# Editing a minibinder against a Rhipicephalus salivary lipocalin

The surface covered by the starting binder lay mostly along one helix near the N-terminus of the target, a putative group I salivary lipocalin from Rhipicephalus. That helix offered basic side chains at one end, followed by a long hydrophobic face.

Target sequence: MIAGRRIRGAAKYAVLMILLQFGQSNYIRDYEDISKFYSQDARVETLYTTMGPGECKVDKVTKAYGVNVQFTRHFHSKHTLHLMGHFVNHRHRWYSVELDTMDVKKKDGSYYSTERLLHIFANGNCGIFSITRNWGGRGNQYELRVKNGYNGYGKCYSRFELDTKRAGVFKKIKPCKNKR

Starting binder, 70 residues in four helices: GLLSQKELSQIRFAIEMMRTDKEILDSVSKEILYNFYDFLESRLEVPGETDEARDVANDAKDFVQKVLLQ

Co-folded model of the target and the binder:
Amino acid sequence: MIAGRRIRGAAKYAVLMILLQFGQSNYIRDYEDISKFYSQDARVETLYTTMGPGECKVDKVTKAYGVNVQFTRHFHSKHTLHLMGHFVNHRHRWYSVELDTMDVKKKDGSYYSTERLLHIFANGNCGIFSITRNWGGRGNQYELRVKNGYNGYGKCYSRFELDTKRAGVFKKIKPCKNKR
Amino acid sequence: GLLSQKELSQIRFAIEMMRTDKEILDSVSKEILYNFYDFLESRLEVPGETDEARDVANDAKDFVQKVLLQ
Repeated sequence: MIAGRRIRGAAKYAVLMILLQFGQSNYIRDYEDISKFYSQDARVETLYTTMGPGECKVDKVTKAYGVNVQFTRHFHSKHTLHLMGHFVNHRHRWYSVELDTMDVKKKDGSYYSTERLLHIFANGNCGIFSITRNWGGRGNQYELRVKNGYNGYGKCYSRFELDTKRAGVFKKIKPCKNKR
Repeated sequence: GLLSQKELSQIRFAIEMMRTDKEILDSVSKEILYNFYDFLESRLEVPGETDEARDVANDAKDFVQKVLLQ
């Protein structure tokens, strides 16, 4: 049917334009590179977390190699985990793009967390992280982390505050240092 | 930023057309579907995104994933 074929052709075009609108390559340019944050010998300190009082911690990278990282996570409670991270971009697995996410496992291979670097500030010394402890689950949590004791994180915190307000978890923010 | 009602409607429309008309689905390259899947995944982690937008993104993601896995 000629009329039916023209209507389907218009529908095909409309669908294609919608898909291309959302799949534009400029999303690729917005990804941060978590491997520059979790680099060899890096000390990554959590300054603010929405995950609860026990989540204040320092990560120490012991080995970084390719898209993998080994690090120890030292909680303020003196508990230490030995963790393995795999750098990935869950949103663009088909192209060479910045790897913004670390899939984290315990030494025994069990799932621990998925941790995504959302935004970076201060020349790579402060980052806002989205954290999920439930595979495929809800309740994304947020942390502000700094590299190597960096202390000029004012702009980083302002964005962290905005993001946590938008997510409805602002009241859950716990400062990990003895300040407001 | 956040997905608008117009954008949600566009996503719903595209998914419904592909779900109900195989010829439309077959006209979309896998590369385009992979890029769209990546976009949908990204929306699930946007701070402050609405429950509606997350539900739309999840439904669309599940459909596209099934198509890509055959």

Binder helices 1 to 3 gathered around target V15, I18, L19 and F22, while binder D21 and E23 formed salt bridges with target R8. Every structure and outcome described here came from computation, and none from an assay.

Candidate 1. Consider E23Q+D38K+E45D, which tended to leave predicted binding about where it was. Binder Q23 traded salt bridges with target R8 and K12 for a hydrogen bond to R8, as expected of a neutral amide. In a shifted pose, binder position 38 moved from target R91 to I28, and binder D45 paired with both target R91 and R116. Gains and losses may have cancelled. The starting design remained the running best.

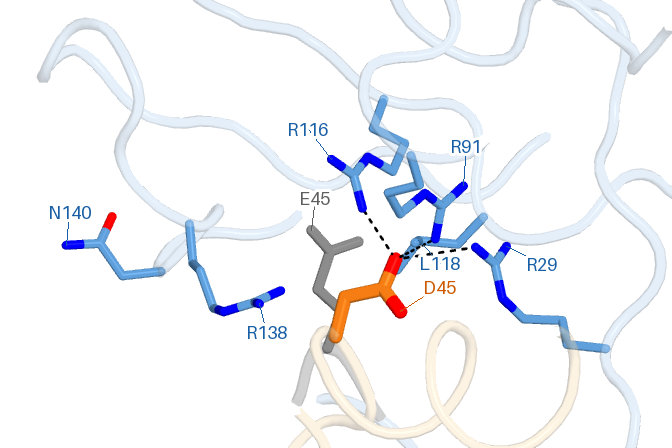
E45D near target R91 and R116, with the old side chain in gray, the new one in orange and target residues in blue. Only one of the repeated predictions is pictured each time, with dashes for its possible hydrogen bonds; the discussion ignores those that don't recur across predictions.

Candidate 2. The call for Q65H was that predicted binding went up sharply. The glutamine, on binder helix 4, had made no lasting contact. The histidine lay against target S158 and L162 and hydrogen-bonded to E161 and the S158 backbone. The pose changed, bringing binder L69 to target K165 and binder E41 to target F121. A compact ring able both to pack and to hydrogen-bond probably anchored the binder on this second patch. Q65H was carried forward.

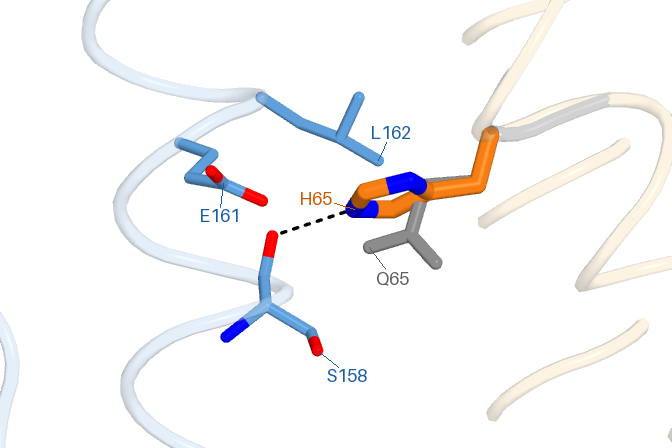
Q65H beside target S158, E161 and L162, with the old binder laid onto the new pose.

Candidate 3. The F13W variant was expected to bind less tightly than the running best. On binder helix 1, phenylalanine had touched target I18, and tryptophan reached target A14 and V15 as well. Elsewhere, however, binder H65 lost its hydrogen bond to target E161, and some packing at target R8 and K12 disappeared. The larger ring may have disturbed the wider fit, and it was dropped.

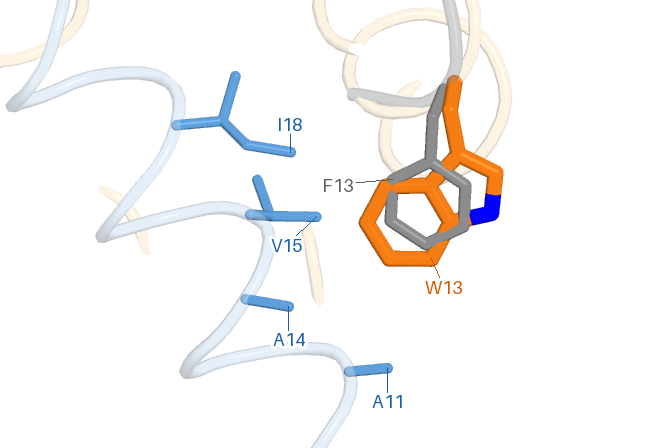
F13W beside target A14, V15 and I18, with the old binder laid onto the new pose.

Candidate 4. On a quick pass, E7P seemed to help modelled binding. Both residues, early in binder helix 1, rested on target F22, and the contacts did not explain the gain. Proline is often tolerated near the start of a helix, and its nonpolar ring may have suited an aromatic neighbour better than a carboxylate did. E7P joined Q65H in the running best.

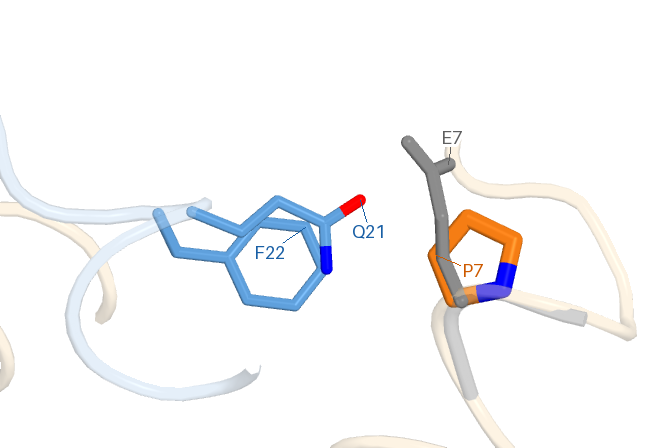
E7P beside target Q21 and F22.

Candidate 5. Were H65W adopted, the target was predicted to be held far more weakly. The histidine's contacts with target S158, E161 and L162 vanished, and the tryptophan settled by target H90, T114 and T132 in a different pose. Binder E31 and Y34 also let go of target R166. The indole was probably too large for the site that the imidazole had occupied, and H65 stayed.

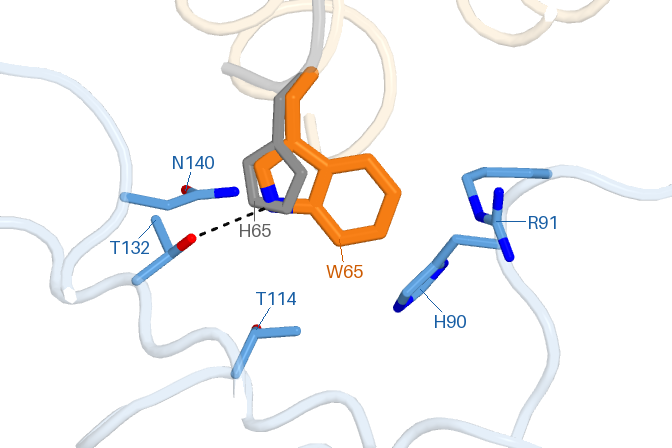
H65W near target H90, T114 and T132, with the old binder laid onto the new pose.

Candidate 6. Variant A14V+D38I+K61Q led to a predicted affinity gain. On binder helix 1, alanine had reached only target I18, whereas valine also met V15 and L19, plausibly filling a hydrophobic gap. On helix 3, binder I38 replaced a salt bridge to target R159 with packing against R159 and N26. On helix 4, binder Q61 hydrogen-bonded to target K155, which the earlier lysine may have repelled. No single edit could be credited, and all three entered the running best.

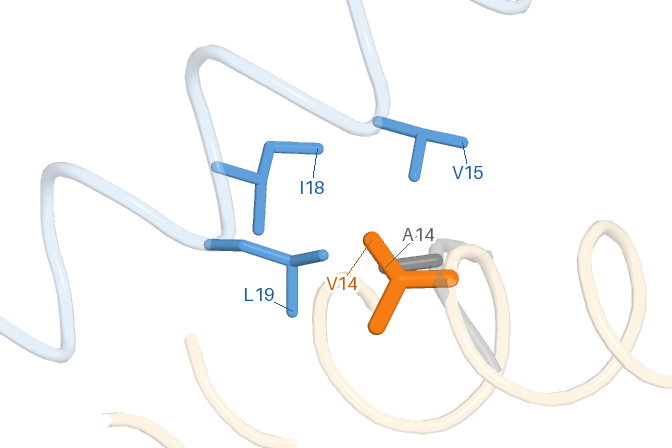
A14V among target V15, I18 and L19.

Candidate 7. Consider I11W, which tended to worsen predicted binding greatly. The isoleucine on binder helix 1 had sat against target F22. Tryptophan kept that contact and added target I18, but binder P7 and Q10 both came away from F22. One bulky residue apparently crowded out neighbours that had shared the same aromatic ring. I11 was retained.

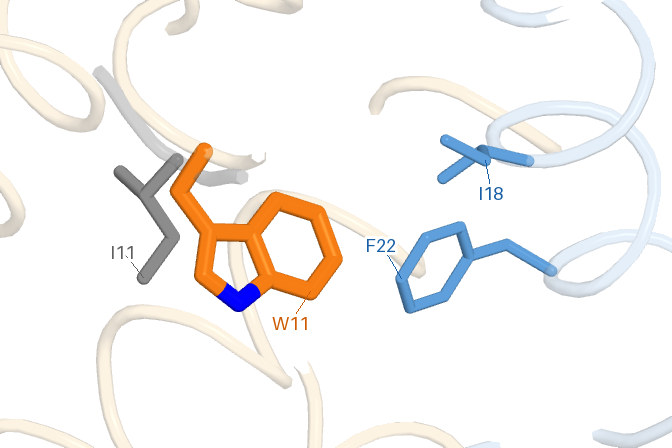
I11W beside target I18 and F22.

Candidate 8. The call for H65P was that computed binding went far down. The variant could not be placed reliably on the target, so there were no new contacts to interpret. Proline could not supply the histidine's hydrogen bonds to target S158 and E161, and, lacking a backbone NH, it may also have distorted binder helix 4. The edit was discarded.

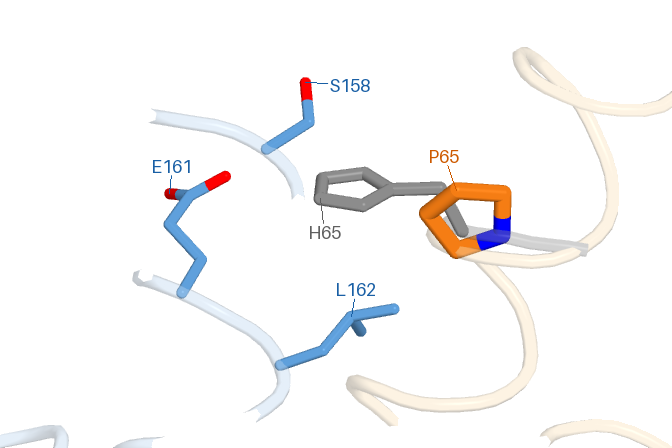
H65P near target S158, E161 and L162, with the variant laid onto the earlier design's pose.

Candidate 9. The F13Y variant was expected to bind about as well as the running best. Tyrosine kept the helix 1 contact with target I18 and lost the one with target A14. This binder position seemed to tolerate an added hydroxyl more readily than the larger ring system of tryptophan. F13 stayed in place.

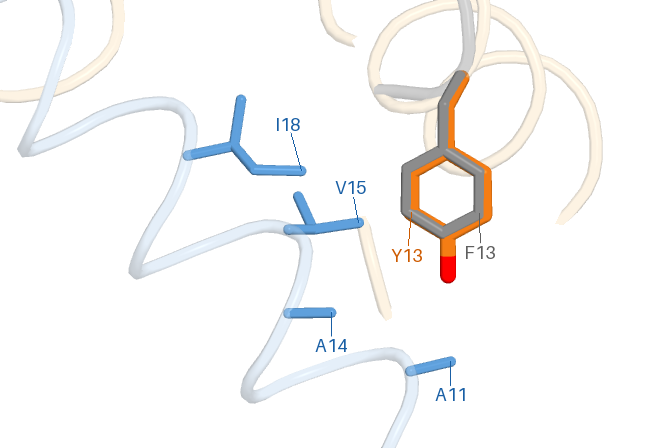
F13Y beside target A11, A14, V15 and I18.

Candidate 10. At a glance, S27E seemed neutral for predicted binding. Serine and glutamate, on binder helix 2, each lay against target K12. An acid beside a lysine might have formed a salt bridge, but none appeared, perhaps because both charges were well served by water. Extra packing by binder F13 and I24 brought no clear benefit, and the edit was left out.

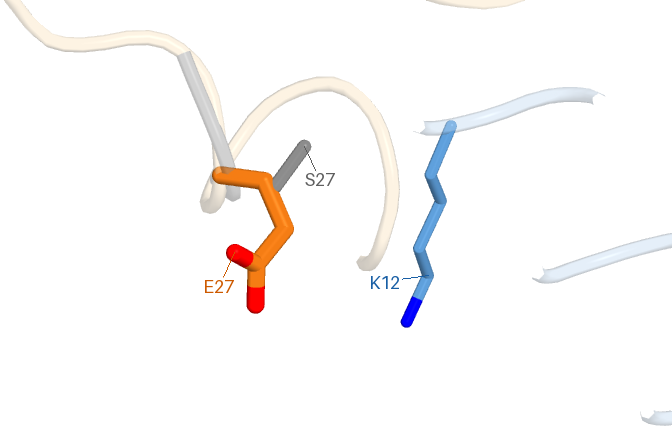
S27E beside target K12.

Candidate 11. Were L69W adopted, the modelled hold on the target would be much weaker. Near the end of binder helix 4, leucine had nestled among target E161, L162 and F170, with a backbone hydrogen bond to K165. Tryptophan instead met target H90 as the binder moved, and binder Y34 lost its hydrogen bonds to target R159 and D163. The leucine's site probably lacked room for an indole. L69 was kept.

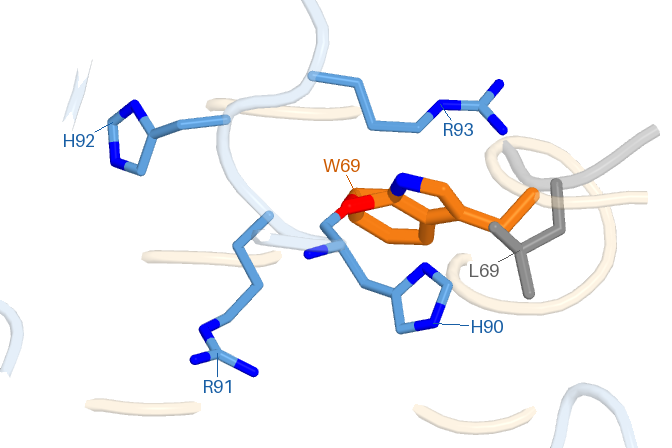
L69W near target H90 to R93, with the old binder laid onto the new pose.

Candidate 12. Variant L69P led to a large predicted affinity loss. The pose shifted again, leaving proline only grazing target W94 and separating binder Y34 from target R159, D163 and R166. Bulk could not explain this case; lost leucine packing and a strained helix were likelier causes. Together, the two edits suggested a need for a medium-sized, helix-compatible hydrophobic residue, and the running best was unchanged.

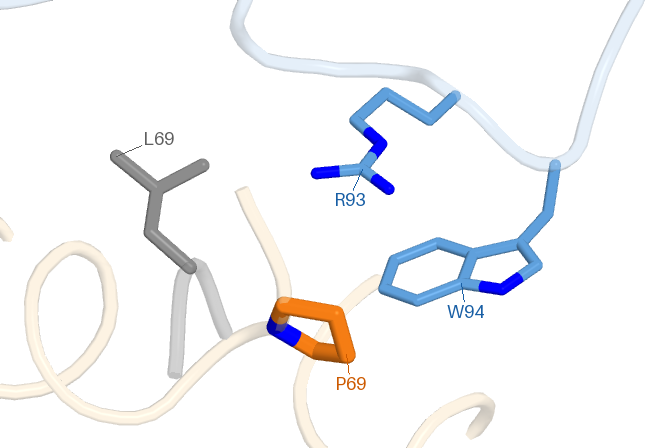
L69P near target R93 and W94, with the old binder laid onto the new pose.

Candidate 13. Consider I24V+Q61R+L68V, which tended to weaken computed binding severely. Binder V24 still touched target V15, but on helix 4, R61 lost the hydrogen bond to target K155 and V68 no longer reached target L162. The pose changed, carrying binder Y34 over to target R93 and W94. Charge repulsion at binder position 61 and a shorter side chain at 68 were both plausible causes, though neither was isolated. None of these edits was kept.

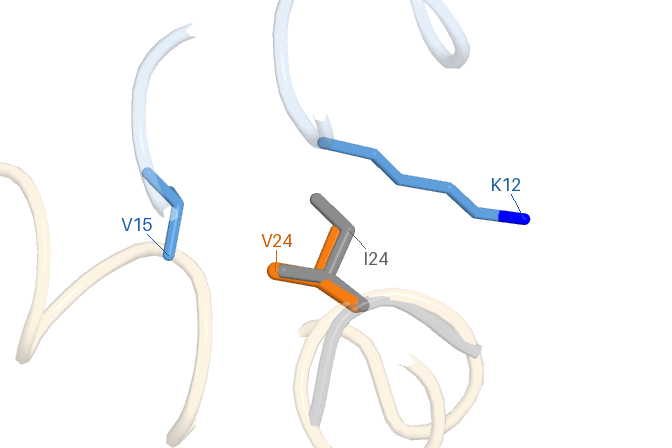
I24V beside target K12 and V15, with the old binder laid onto the new pose.

Candidate 14. The call for Q10M was that predicted binding stayed roughly flat. Methionine, on binder helix 1, preserved the glutamine's packing against target I18 and F22 but gave up its hydrogen bond to target Q21. Either that bond mattered little or the more hydrophobic side chain compensated. Q10 remained.

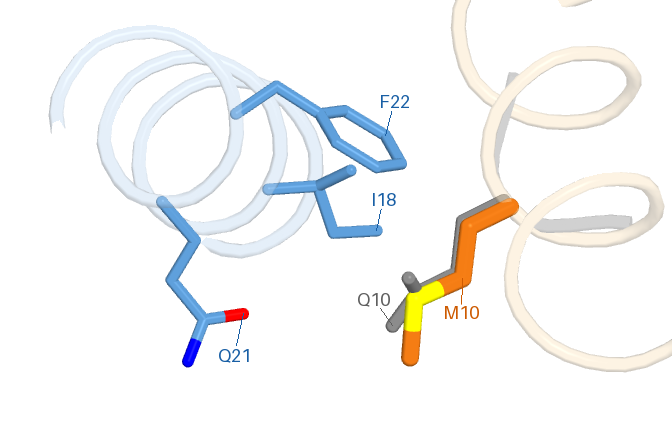
Q10M among target I18, Q21 and F22.

Candidate 15. The F36W variant was expected to bind far less tightly than the running best. On binder helix 3, tryptophan kept the contacts with target L19 and F22 and even added a hydrogen bond to the L19 backbone. Yet binder I11 left target F22, and binder N35 and F39 lost their backbone hydrogen bonds with target N26. The larger ring may have wedged the helices apart, and F36 was retained.

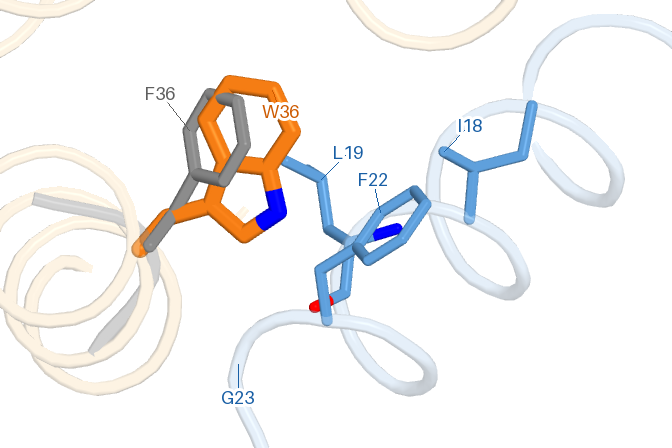
F36W beside target I18, L19, F22 and G23.

Candidate 16. On a quick pass, F13Y+Y37F+E45D seemed to hurt modelled binding. Binder Y13 again kept target I18 and lost target A14. On helix 3, binder F37 still lay against target L162, while D45 gave up the glutamate's faint contact with target I120 and F121. Because F13Y alone had been neutral, suspicion fell on the other two edits or on the combination, but these small contact changes did not settle the cause. All three were dropped.

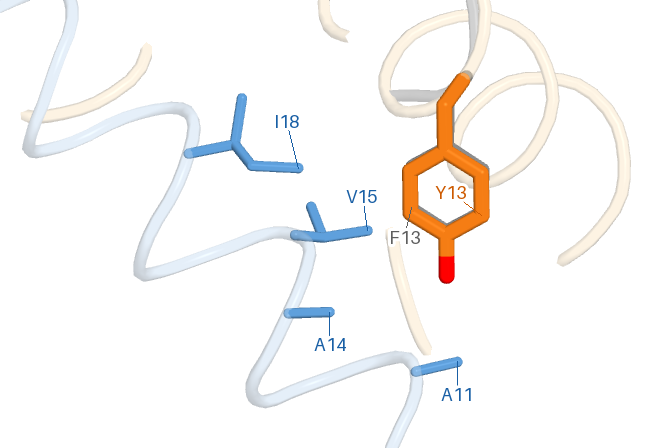
F13Y with target A11, A14, V15 and I18 drawn alongside.

The best design overall carried E7P+A14V+D38I+K61Q+Q65H. It was predicted to bind far better than the starting design, and its interface was modelled with confidence.

Final binder: GLLSQKPLSQIRFVIEMMRTDKEILDSVSKEILYNFYIFLESRLEVPGETDEARDVANDAQDFVHKVLLQ

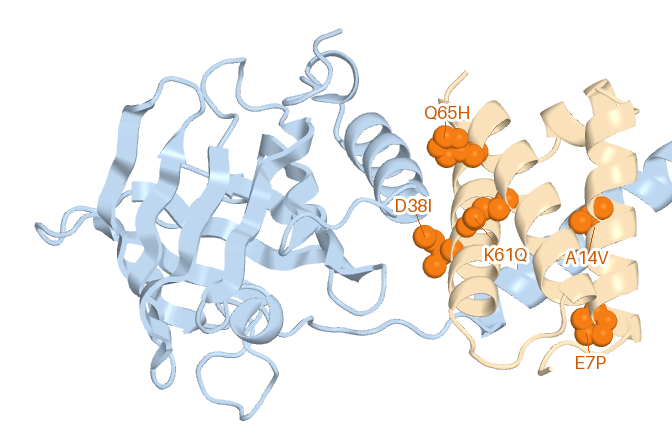
The whole final complex, with the target in pale blue, the binder in pale orange and side chains that differ from the start as orange spheres.

The predictions favored a binder that covered two helical patches at once. On the first, target V15, I18, L19 and F22 called for closely fitted hydrophobic side chains: isoleucine at binder position 11, phenylalanine at 36, phenylalanine or tyrosine at 13, and proline at 7. Valine at 14 suited this face too, although it was only tried alongside other edits. Acidic residues at binder positions 21 and 23 complemented target R8.

On the second patch, running from target K155 to F170, the predictions favored histidine at binder position 65 and leucine at 69, both against target L162. Binder L68 and I38 added nonpolar packing, while Q61, Y34 and E41 supplied polar partners for target K155, R159 and D163, though their separate contributions were not established. The predictions argued against tryptophan at binder positions 11, 13, 36, 65 and 69, against proline at 65 and 69, and against edits that drew the binder off this patch toward target H90 to Y95. An added local contact was a poor bargain when it cost the fit of the surrounding interface.